# Side-chain replacements in a minibinder for a PTS EIIB domain

The target was a PTS EIIB type-4 domain-containing protein from the Terrabacteria group.

Target sequence: MSVTTMRIDDRLIHGQIVTRWIADAQADTILIADDMAAGDATQQMLLKLVAPANINLLIKTINEAAQLLASSELDDKKVLLMLRNPATALALCNLGFHIDTINVGNISNARSETGRKKLLSFIFVEAQDVECLKALAAKGIHLDIRAVPNDKSIDAMELLKKY

Starting binder: NSESEREAIERRVRRLIEELARLAAERGKDDPEVQEIVQEIIEILKNNRFSLDFLDYVVDALIEILQ

In silico complex, binder last:
């Protein structure tokens, strides 16, 4: 029981933002569920360099993460679960992972990219992002937009009413 | 002094990132020269102390270039 916080962040592990979420989650473990990171030894090394030394960092494919979360292996851990984007978060939930709330952090490509719309300074969405966020909400999951834990929570579905 | 030395190392890393971005765009991320630059940057990161902000910048840039 392991997952104390599930967060969508397209930068996965970065600086003071992730460190604040580690503390808020009281996490001893970070689980990254991301097929690209799990298949790229260079990305794995870079993510390990950024992660605090006292944190157990696990980088798994989405399927491997689903299997691990369904097992008892993490029962005695406090897990910060990181997903790169709404689609990967939805994929994990479609594999049977259940949670009441997902923190929505960075969803971004460059602001100059055509086809993305700005919802907030750190959230730029395209049609697929909106579809996946709506699908997560349709499962009864609360979508909690905050960049850091002390921010006032914004319900992502309130912002998405324009879509 | 140590601050001046850190600034010089950071400038070198920024120049390597710029070169990496250009070569990866021209030759692809699997090119041996592109990979050599990646390894040079990683070695610098392992052998020096940087602020968390600088480390974040470098790691984020490398992941973006190599995606």
């Amino acid at each position: 029981m392991s997952v104390t916080t599930m967060r969508i962040d397209d930068r996965l592990i970065h600086g003071q933002i992730v460190t604040r979420w580690i503390a808020d989650a009281q996490a001893d473990t970070i689980l990254i569920a991301d097929d690209m990171a799990a298949g790229d030894a260079t990305q794995q090394m870079l993510l390990k360099l950024v992660a605090p030394a006292n944190i157990n960092l696990l980088i798994k494919t989405i399927n491997e993460a689903a299997q691990l979360l369904a097992s008892s292996e993490l029962d005695d851990k406090k897990v910060l679960l990181m997903l790169r984007n709404p689609a990967t978060a939805l994929a994990l939930c479609n594999l049977g992972f259940h949670i009441d709330t997902i923190n929505v952090g960075n969803i971004s490509n460059a602001r100059s990219e055509t086809g993305r719309k700005k919802l907030l300074s750190f959230i730029f969405v395209e049609a697929q992002d909106v579809e996946c966020l709506k699908a997560l909400a349709a499962k009864g999951i609360h979508l909690d937009i905050r960049a850091v834990p002390n921010d006032k929570s914004i319900d992502a579905m309130e912002l998405l009413k324009k879509y | 002094n140590s601050e001046s030395e850190r600034e010089a190392i950071e400038r070198r890393v920024r120049r390597l990132i710029e070169e990496l971005a250009r070569l990866a765009a021209e030759r692809g991320k699997d090119d041996p020269e592109v990979q050599e630059i990646v390894q040079e940057i990683i070695e610098i990161l392992k052998n020096n102390r940087f602020s968390l902000d600088f480390l974040d910048y470098v790691v984020d840039a490398l992941i973006e270039i190599l995606q």

Nothing was measured: all structures and effects on binding were computed predictions.

## E18D

Binder E18, in helix 1, had no lasting contact with the target, and aspartate shortened it by one methylene. The predicted effect was neutral, so the starting binder remained the current lead. D18 also stayed clear of the target. Binder I63 lost its contact with target Q43, at no evident cost.

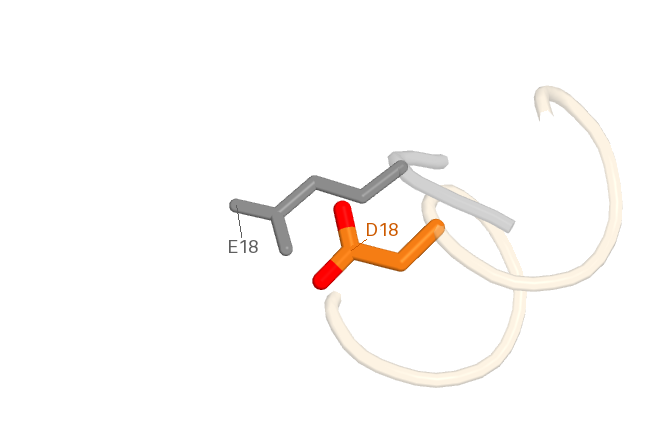
E18D, with the old side chain gray and the new one orange; target residues, otherwise blue, are too distant to appear. Dashes in these pictures mark polar contacts in a single prediction; the discussion ignores those that don't recur across predictions.

## L55W

Tryptophan replaced binder L55, which lay in helix 3 against target V50. This was predicted to destabilize the complex severely. No reliable binding geometry emerged, and the broad, rigid indole may have been too large for the space beside that valine.

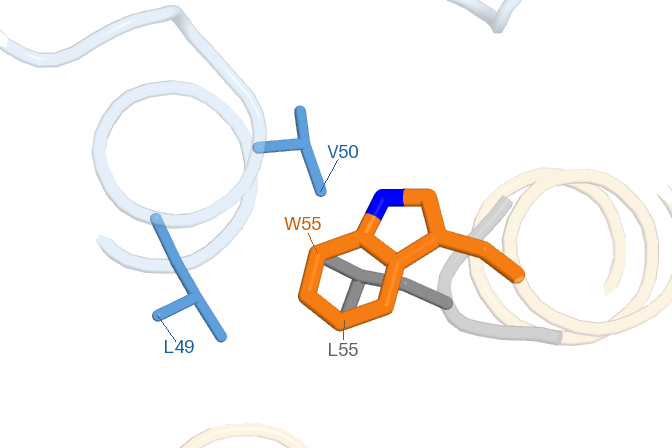
L55W beside target L49 and V50.

## L55Q/Q67E

Binder L55, the partner of target V50, became glutamine, while the terminal Q67, which grazed target Q43 and R84, became glutamate. The predicted effect was strongly negative, and the binder could not be placed with confidence. Loss of nonpolar contact at position 55 was a plausible cause, but could not be separated from the added charge.

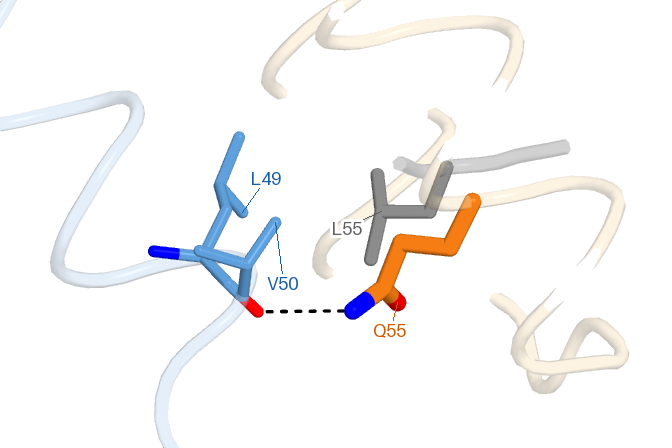
L55Q with target L49 and V50.

## V59R

In helix 3, binder V59 rested against target L46 and V50. Its replacement by arginine was predicted to destabilize the complex greatly. The bound arrangement became uncertain, probably because a long, charged side chain could neither fit nor stay hydrated among these aliphatic groups.

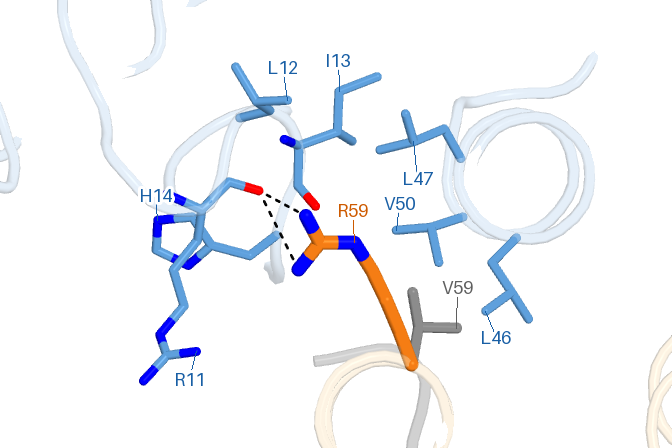
V59R amid target residues including L46, L47 and V50.

## I42K

This design put lysine in place of binder I42, a helix 2 residue in contact with target M45 and L46. The predicted effect was negative, with no dependable model of the complex. Lysine presumably covered these nonpolar side chains less well than the branched isoleucine.

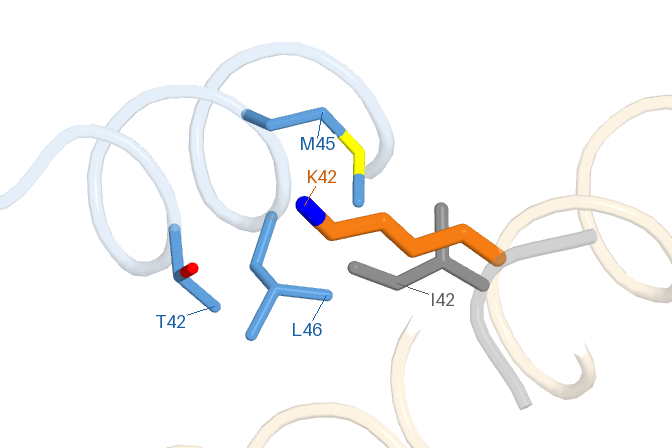
I42K near target T42, M45 and L46.

## S4G/I9L

Binder S4 and I9, both in helix 1 and without steady target partners, became glycine and leucine. Predicted stability was essentially unchanged, and the pair was not kept. Neither new residue engaged the target. Binder L52 and L55 lost contact with target G15 and V50, respectively, suggesting some play in that part of the interface.

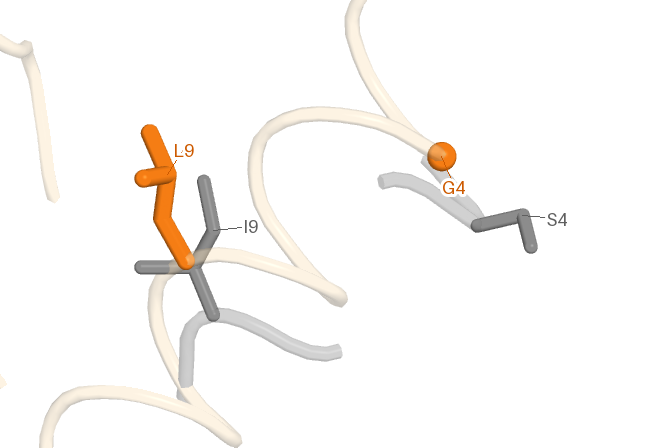
S4G/I9L, with no target residue near enough to show.

## L55F/D60E

In helix 3, binder L55 touched target V50, and binder D60 formed a salt bridge with target R11. Replacing them with phenylalanine and glutamate had a large negative predicted effect and left no trustworthy placement. The ring may have crowded the interface, as suspected for tryptophan, although the longer acid could also have contributed.

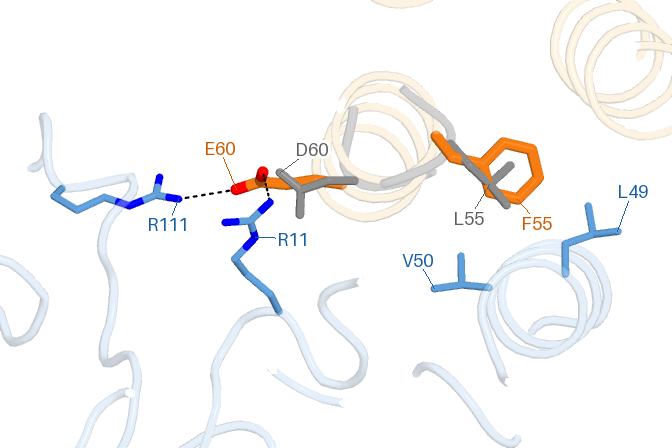
L55F/D60E with target R11, L49, V50 and R111.

## L45Y

Binder L45, in helix 2, leaned on target L49 and was exchanged for tyrosine. Marked destabilization was predicted, and the binding mode was unresolved. A leucine-to-leucine contact may have left little room for a longer aromatic group with a polar tip.

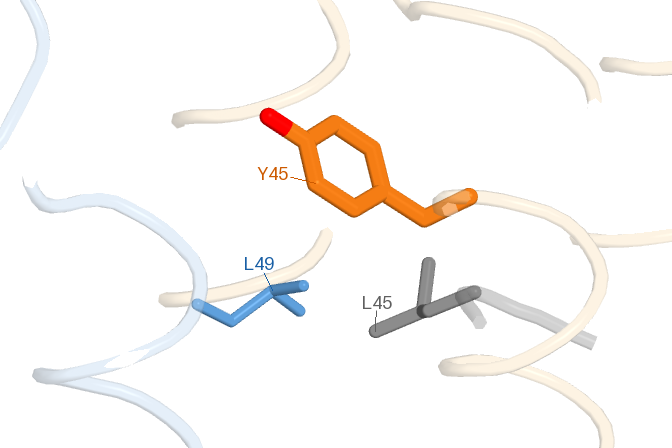
L45Y opposite target L49.

## I63L/Q67K

Leucine replaced binder I63, which met target Q43, L46 and L47 from helix 3, and lysine replaced Q67, which brushed target Q43 and R84. The predicted effect was strongly positive, and this design became the current lead.

L63 contacted target Q43 and L46, K67 had no steady partner, and binder D60 gained a salt bridge to target R111. The different branching of leucine may have let the helix settle more favorably, but neither replacement was tested alone.

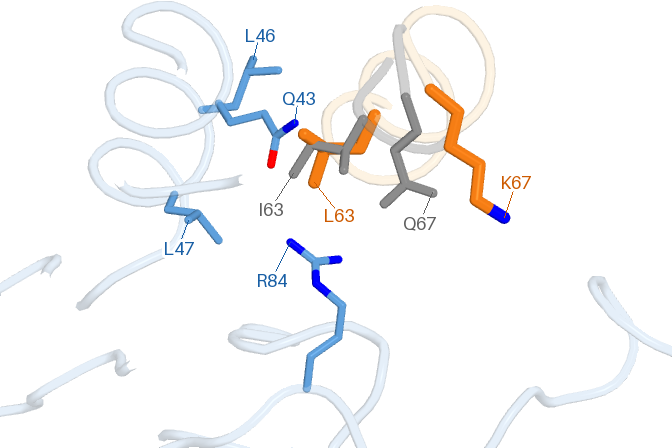
I63L/Q67K with target Q43, L46, L47 and R84.

## L55W revisited

In the current lead, binder L55 only skimmed target L49 and V50 when tryptophan was introduced there. The replacement was again predicted to destabilize the complex severely, and no credible bound structure resulted. Light contact evidently did not mean there was room for an indole.

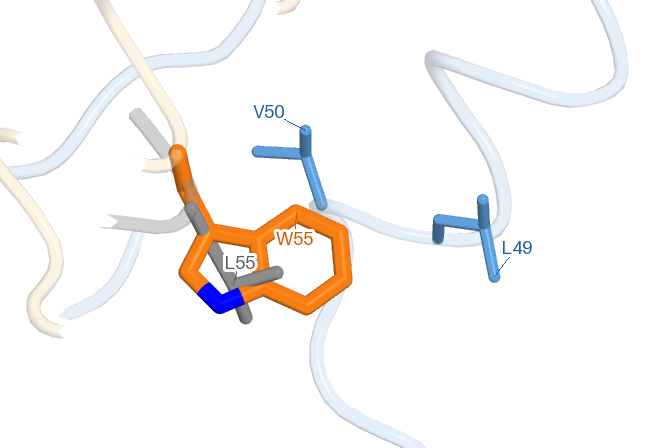
L55W next to target L49 and V50.

## D60H

Binder D60 lay against target R11 and formed salt bridges with both that residue and target R111. Histidine in its place was predicted to stabilize the complex greatly and was carried forward.

H60 rested against target R11 and H14 and made a hydrogen bond to the backbone of target I13. An imidazole offers both a flat packing face and hydrogen-bonding nitrogens. That combination probably outweighed the ion pairs, whose attraction is partly offset by the cost of stripping water from the charges.

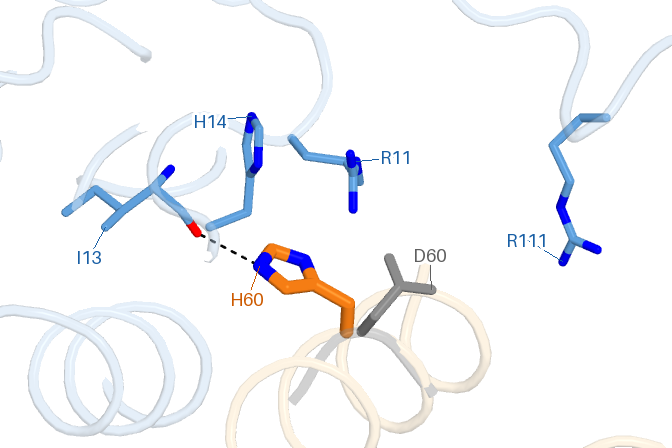
D60H among target R11, I13, H14 and R111.

## V59Y

Tyrosine replaced binder V59, still seated on target L46 and V50. The predicted effect was large and negative, and the binder found no well-defined position. Together with the arginine result, this suggested a site too confined for large side chains, charged or not.

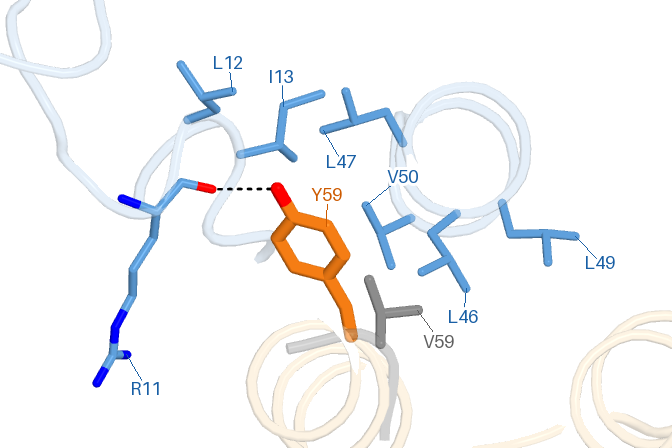
V59Y surrounded by target residues including I13, L46 and V50.

## L52H/L55Q/E64Y

These replacements all fell in binder helix 3, where L52 touched target V18, L55 touched target L49, and E64 had no regular partner. Together they were predicted to destabilize the complex substantially.

H52 and Y64 merely grazed target Q16 and A110, respectively, while Q55 hydrogen-bonded to the backbone of target L49. Binder D56 gained a salt bridge to target R11, but H60 parted from target H14. The new polar interactions apparently did not repay the lost packing.

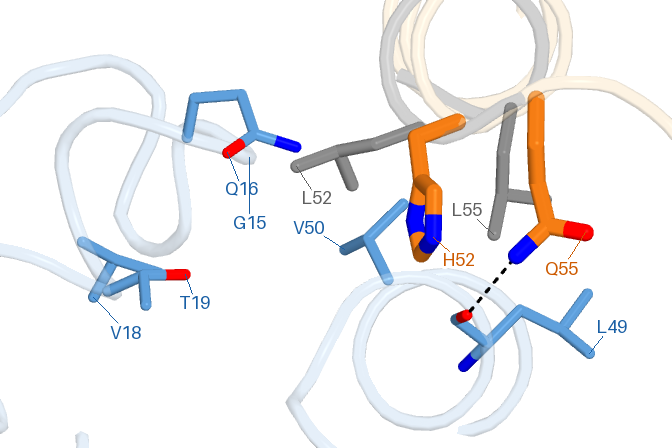
L52H and L55Q with target residues including Q16, V18 and L49.

## Q39M/E43K/L62V

In binder helix 2, Q39 lightly touched target T42 and E43 made no steady contact; in helix 3, L62 met target L46. Their replacement by methionine, lysine and valine had a positive predicted effect, and the design became the current lead.

M39 lay against target M45, V62 kept the contact with target L46, and K43 remained free. Binder K46 also came to rest on target L49. Wider coverage of the nonpolar surface was a likely reason, though no single replacement could be credited.

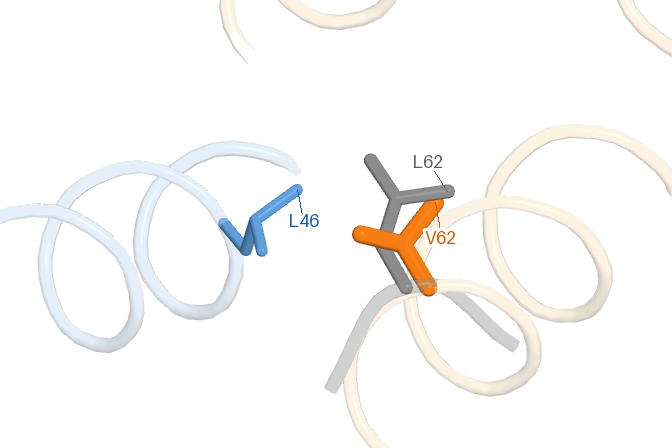
L62V against target L46.

## K46R/L55R

Binder K46 in helix 2 and L55 in helix 3 both touched target L49, and both became arginine. Little change in stability was predicted, so the current lead stood.

R46 only brushed target M45 and L49, whereas R55 hydrogen-bonded to the L49 backbone. Binder I42 and D56 gained packing against target L49 and G15, respectively. Position 55 could thus accept a charge in this setting, perhaps because a flexible chain can bend toward solvent where a ring cannot.

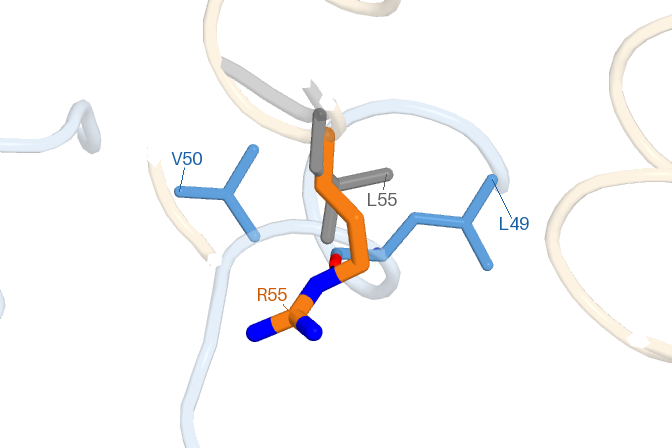
L55R alongside target L49 and V50.

## L52H/D56Q/I65E

Along binder helix 3, L52 contacted target V18, D56 lay against target H14 and hydrogen-bonded to the G15 backbone, and I65 grazed target R111. Histidine, glutamine and glutamate at these positions gave a strongly negative predicted effect.

Q56 kept the hydrogen bond and touched target G15 and V50, but H52 and E65 lacked steady partners. Binder K46 and L55 left target L49, and H60 left target H14. Binder L66 reached target Q43, while K67 approached the like charge of target R84. Lost packing and repulsion may both have contributed.

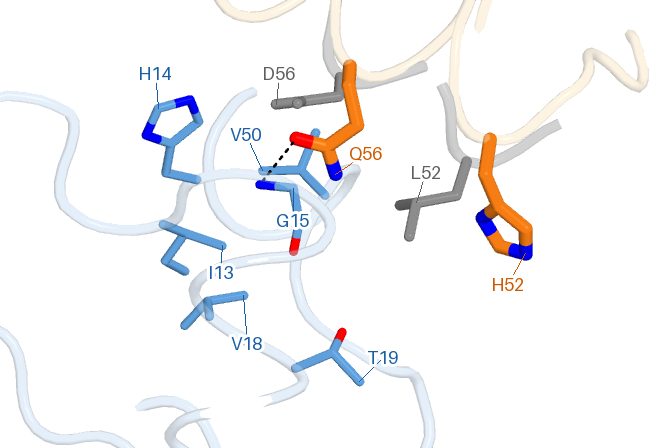
L52H and D56Q near target H14, G15, V18 and V50.

## I42S/V62L/I65S

Serine replaced both binder I42, which covered target M45 and L46, and I65, which skimmed target R111. Binder V62, on target L46, reverted to leucine. Considerable destabilization was predicted.

S42 reached only target M45, L62 stayed on target L46, and S65 had no lasting contact. Binder L55 lost target L49, and H60 lost its hold on target I13 and H14. A polar residue at position 42 was a reasonable suspect, given I42K, but was not isolated here.

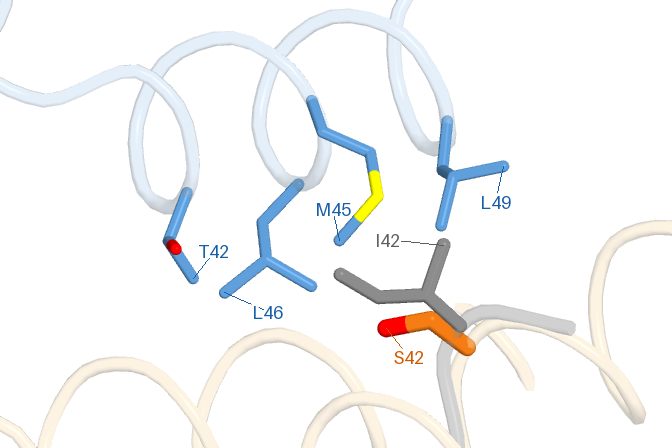
I42S facing target T42, M45, L46 and L49.

## D56K/V59I/K67M

Binder D56, the partner of target H14 and G15, became lysine; V59, on target L46 and V50, became isoleucine; and the unengaged K67 became methionine. The predicted effect was severely negative, with no reliable arrangement of the chains. Charge reversal near the target's arginine-bearing loop, extra bulk at position 59, or both could have been responsible.

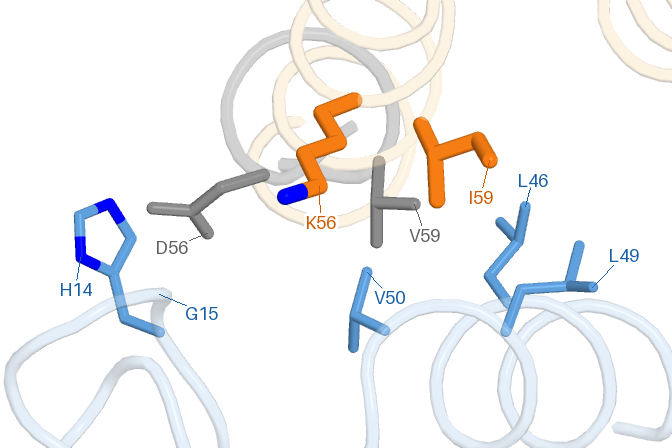
D56K and V59I with target H14, G15, L46, L49 and V50.

## H60E

Glutamate replaced binder H60, which contacted target R11 and H14 and the backbone of I13. This was predicted to destabilize the complex and was not kept. Binder E60 and D56 each formed a salt bridge with target R11, but the histidine's packing and hydrogen bond were gone, and binder L63 lost target L47. Charge pairing again seemed a poorer match for this loop than the imidazole.

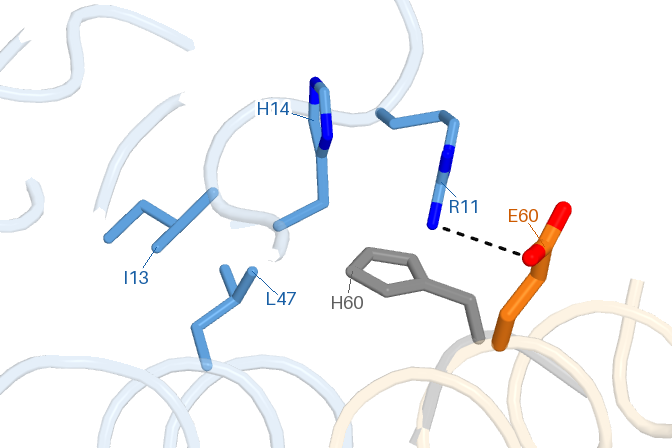
H60E with target R11, I13, H14 and L47.

## The resulting binder

The best design carried Q39M/E43K/D60H/L62V/I63L/Q67K. Its interface was modelled with confidence, and its complex was predicted to be far more stable than the starting one.

Final binder: NSESEREAIERRVRRLIEELARLAAERGKDDPEVQEIVMEIIKILKNNRFSLDFLDYVVHAVLEILK

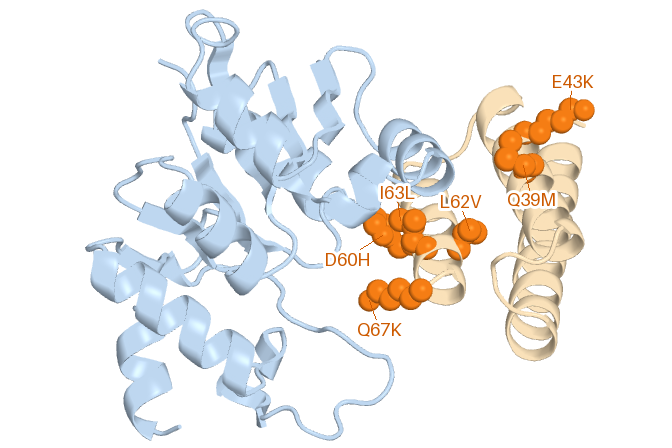
The final complex, with the target pale blue, the binder pale orange and the altered side chains as orange spheres.

## What the predictions favored

The predictions favored aliphatic cover for the target's helical patch of M45, L46, L47, L49 and V50. Binder I42, L45, V59 and L63 supplied much of it, flanked by M39, K46, L55 and V62. Position 59 appeared to need a compact side chain and position 42 a nonpolar one. Binder L52 added contact with target V18, although its value was never tested alone.

At the target's loop from R11 to H14, histidine was favored over either acid at binder position 60, where it combined packing with a backbone hydrogen bond. Binder D56 bonded to the neighboring backbone of target G15, and in the final model binder E64 engaged target R111 through a salt bridge and a backbone hydrogen bond.

The predictions disfavored aromatic rings at binder positions 45, 55 and 59, positive charge at 42 and 59, and new salt bridges gained at the expense of close packing. The replacements tried in helix 1, away from the interface, made little predicted difference.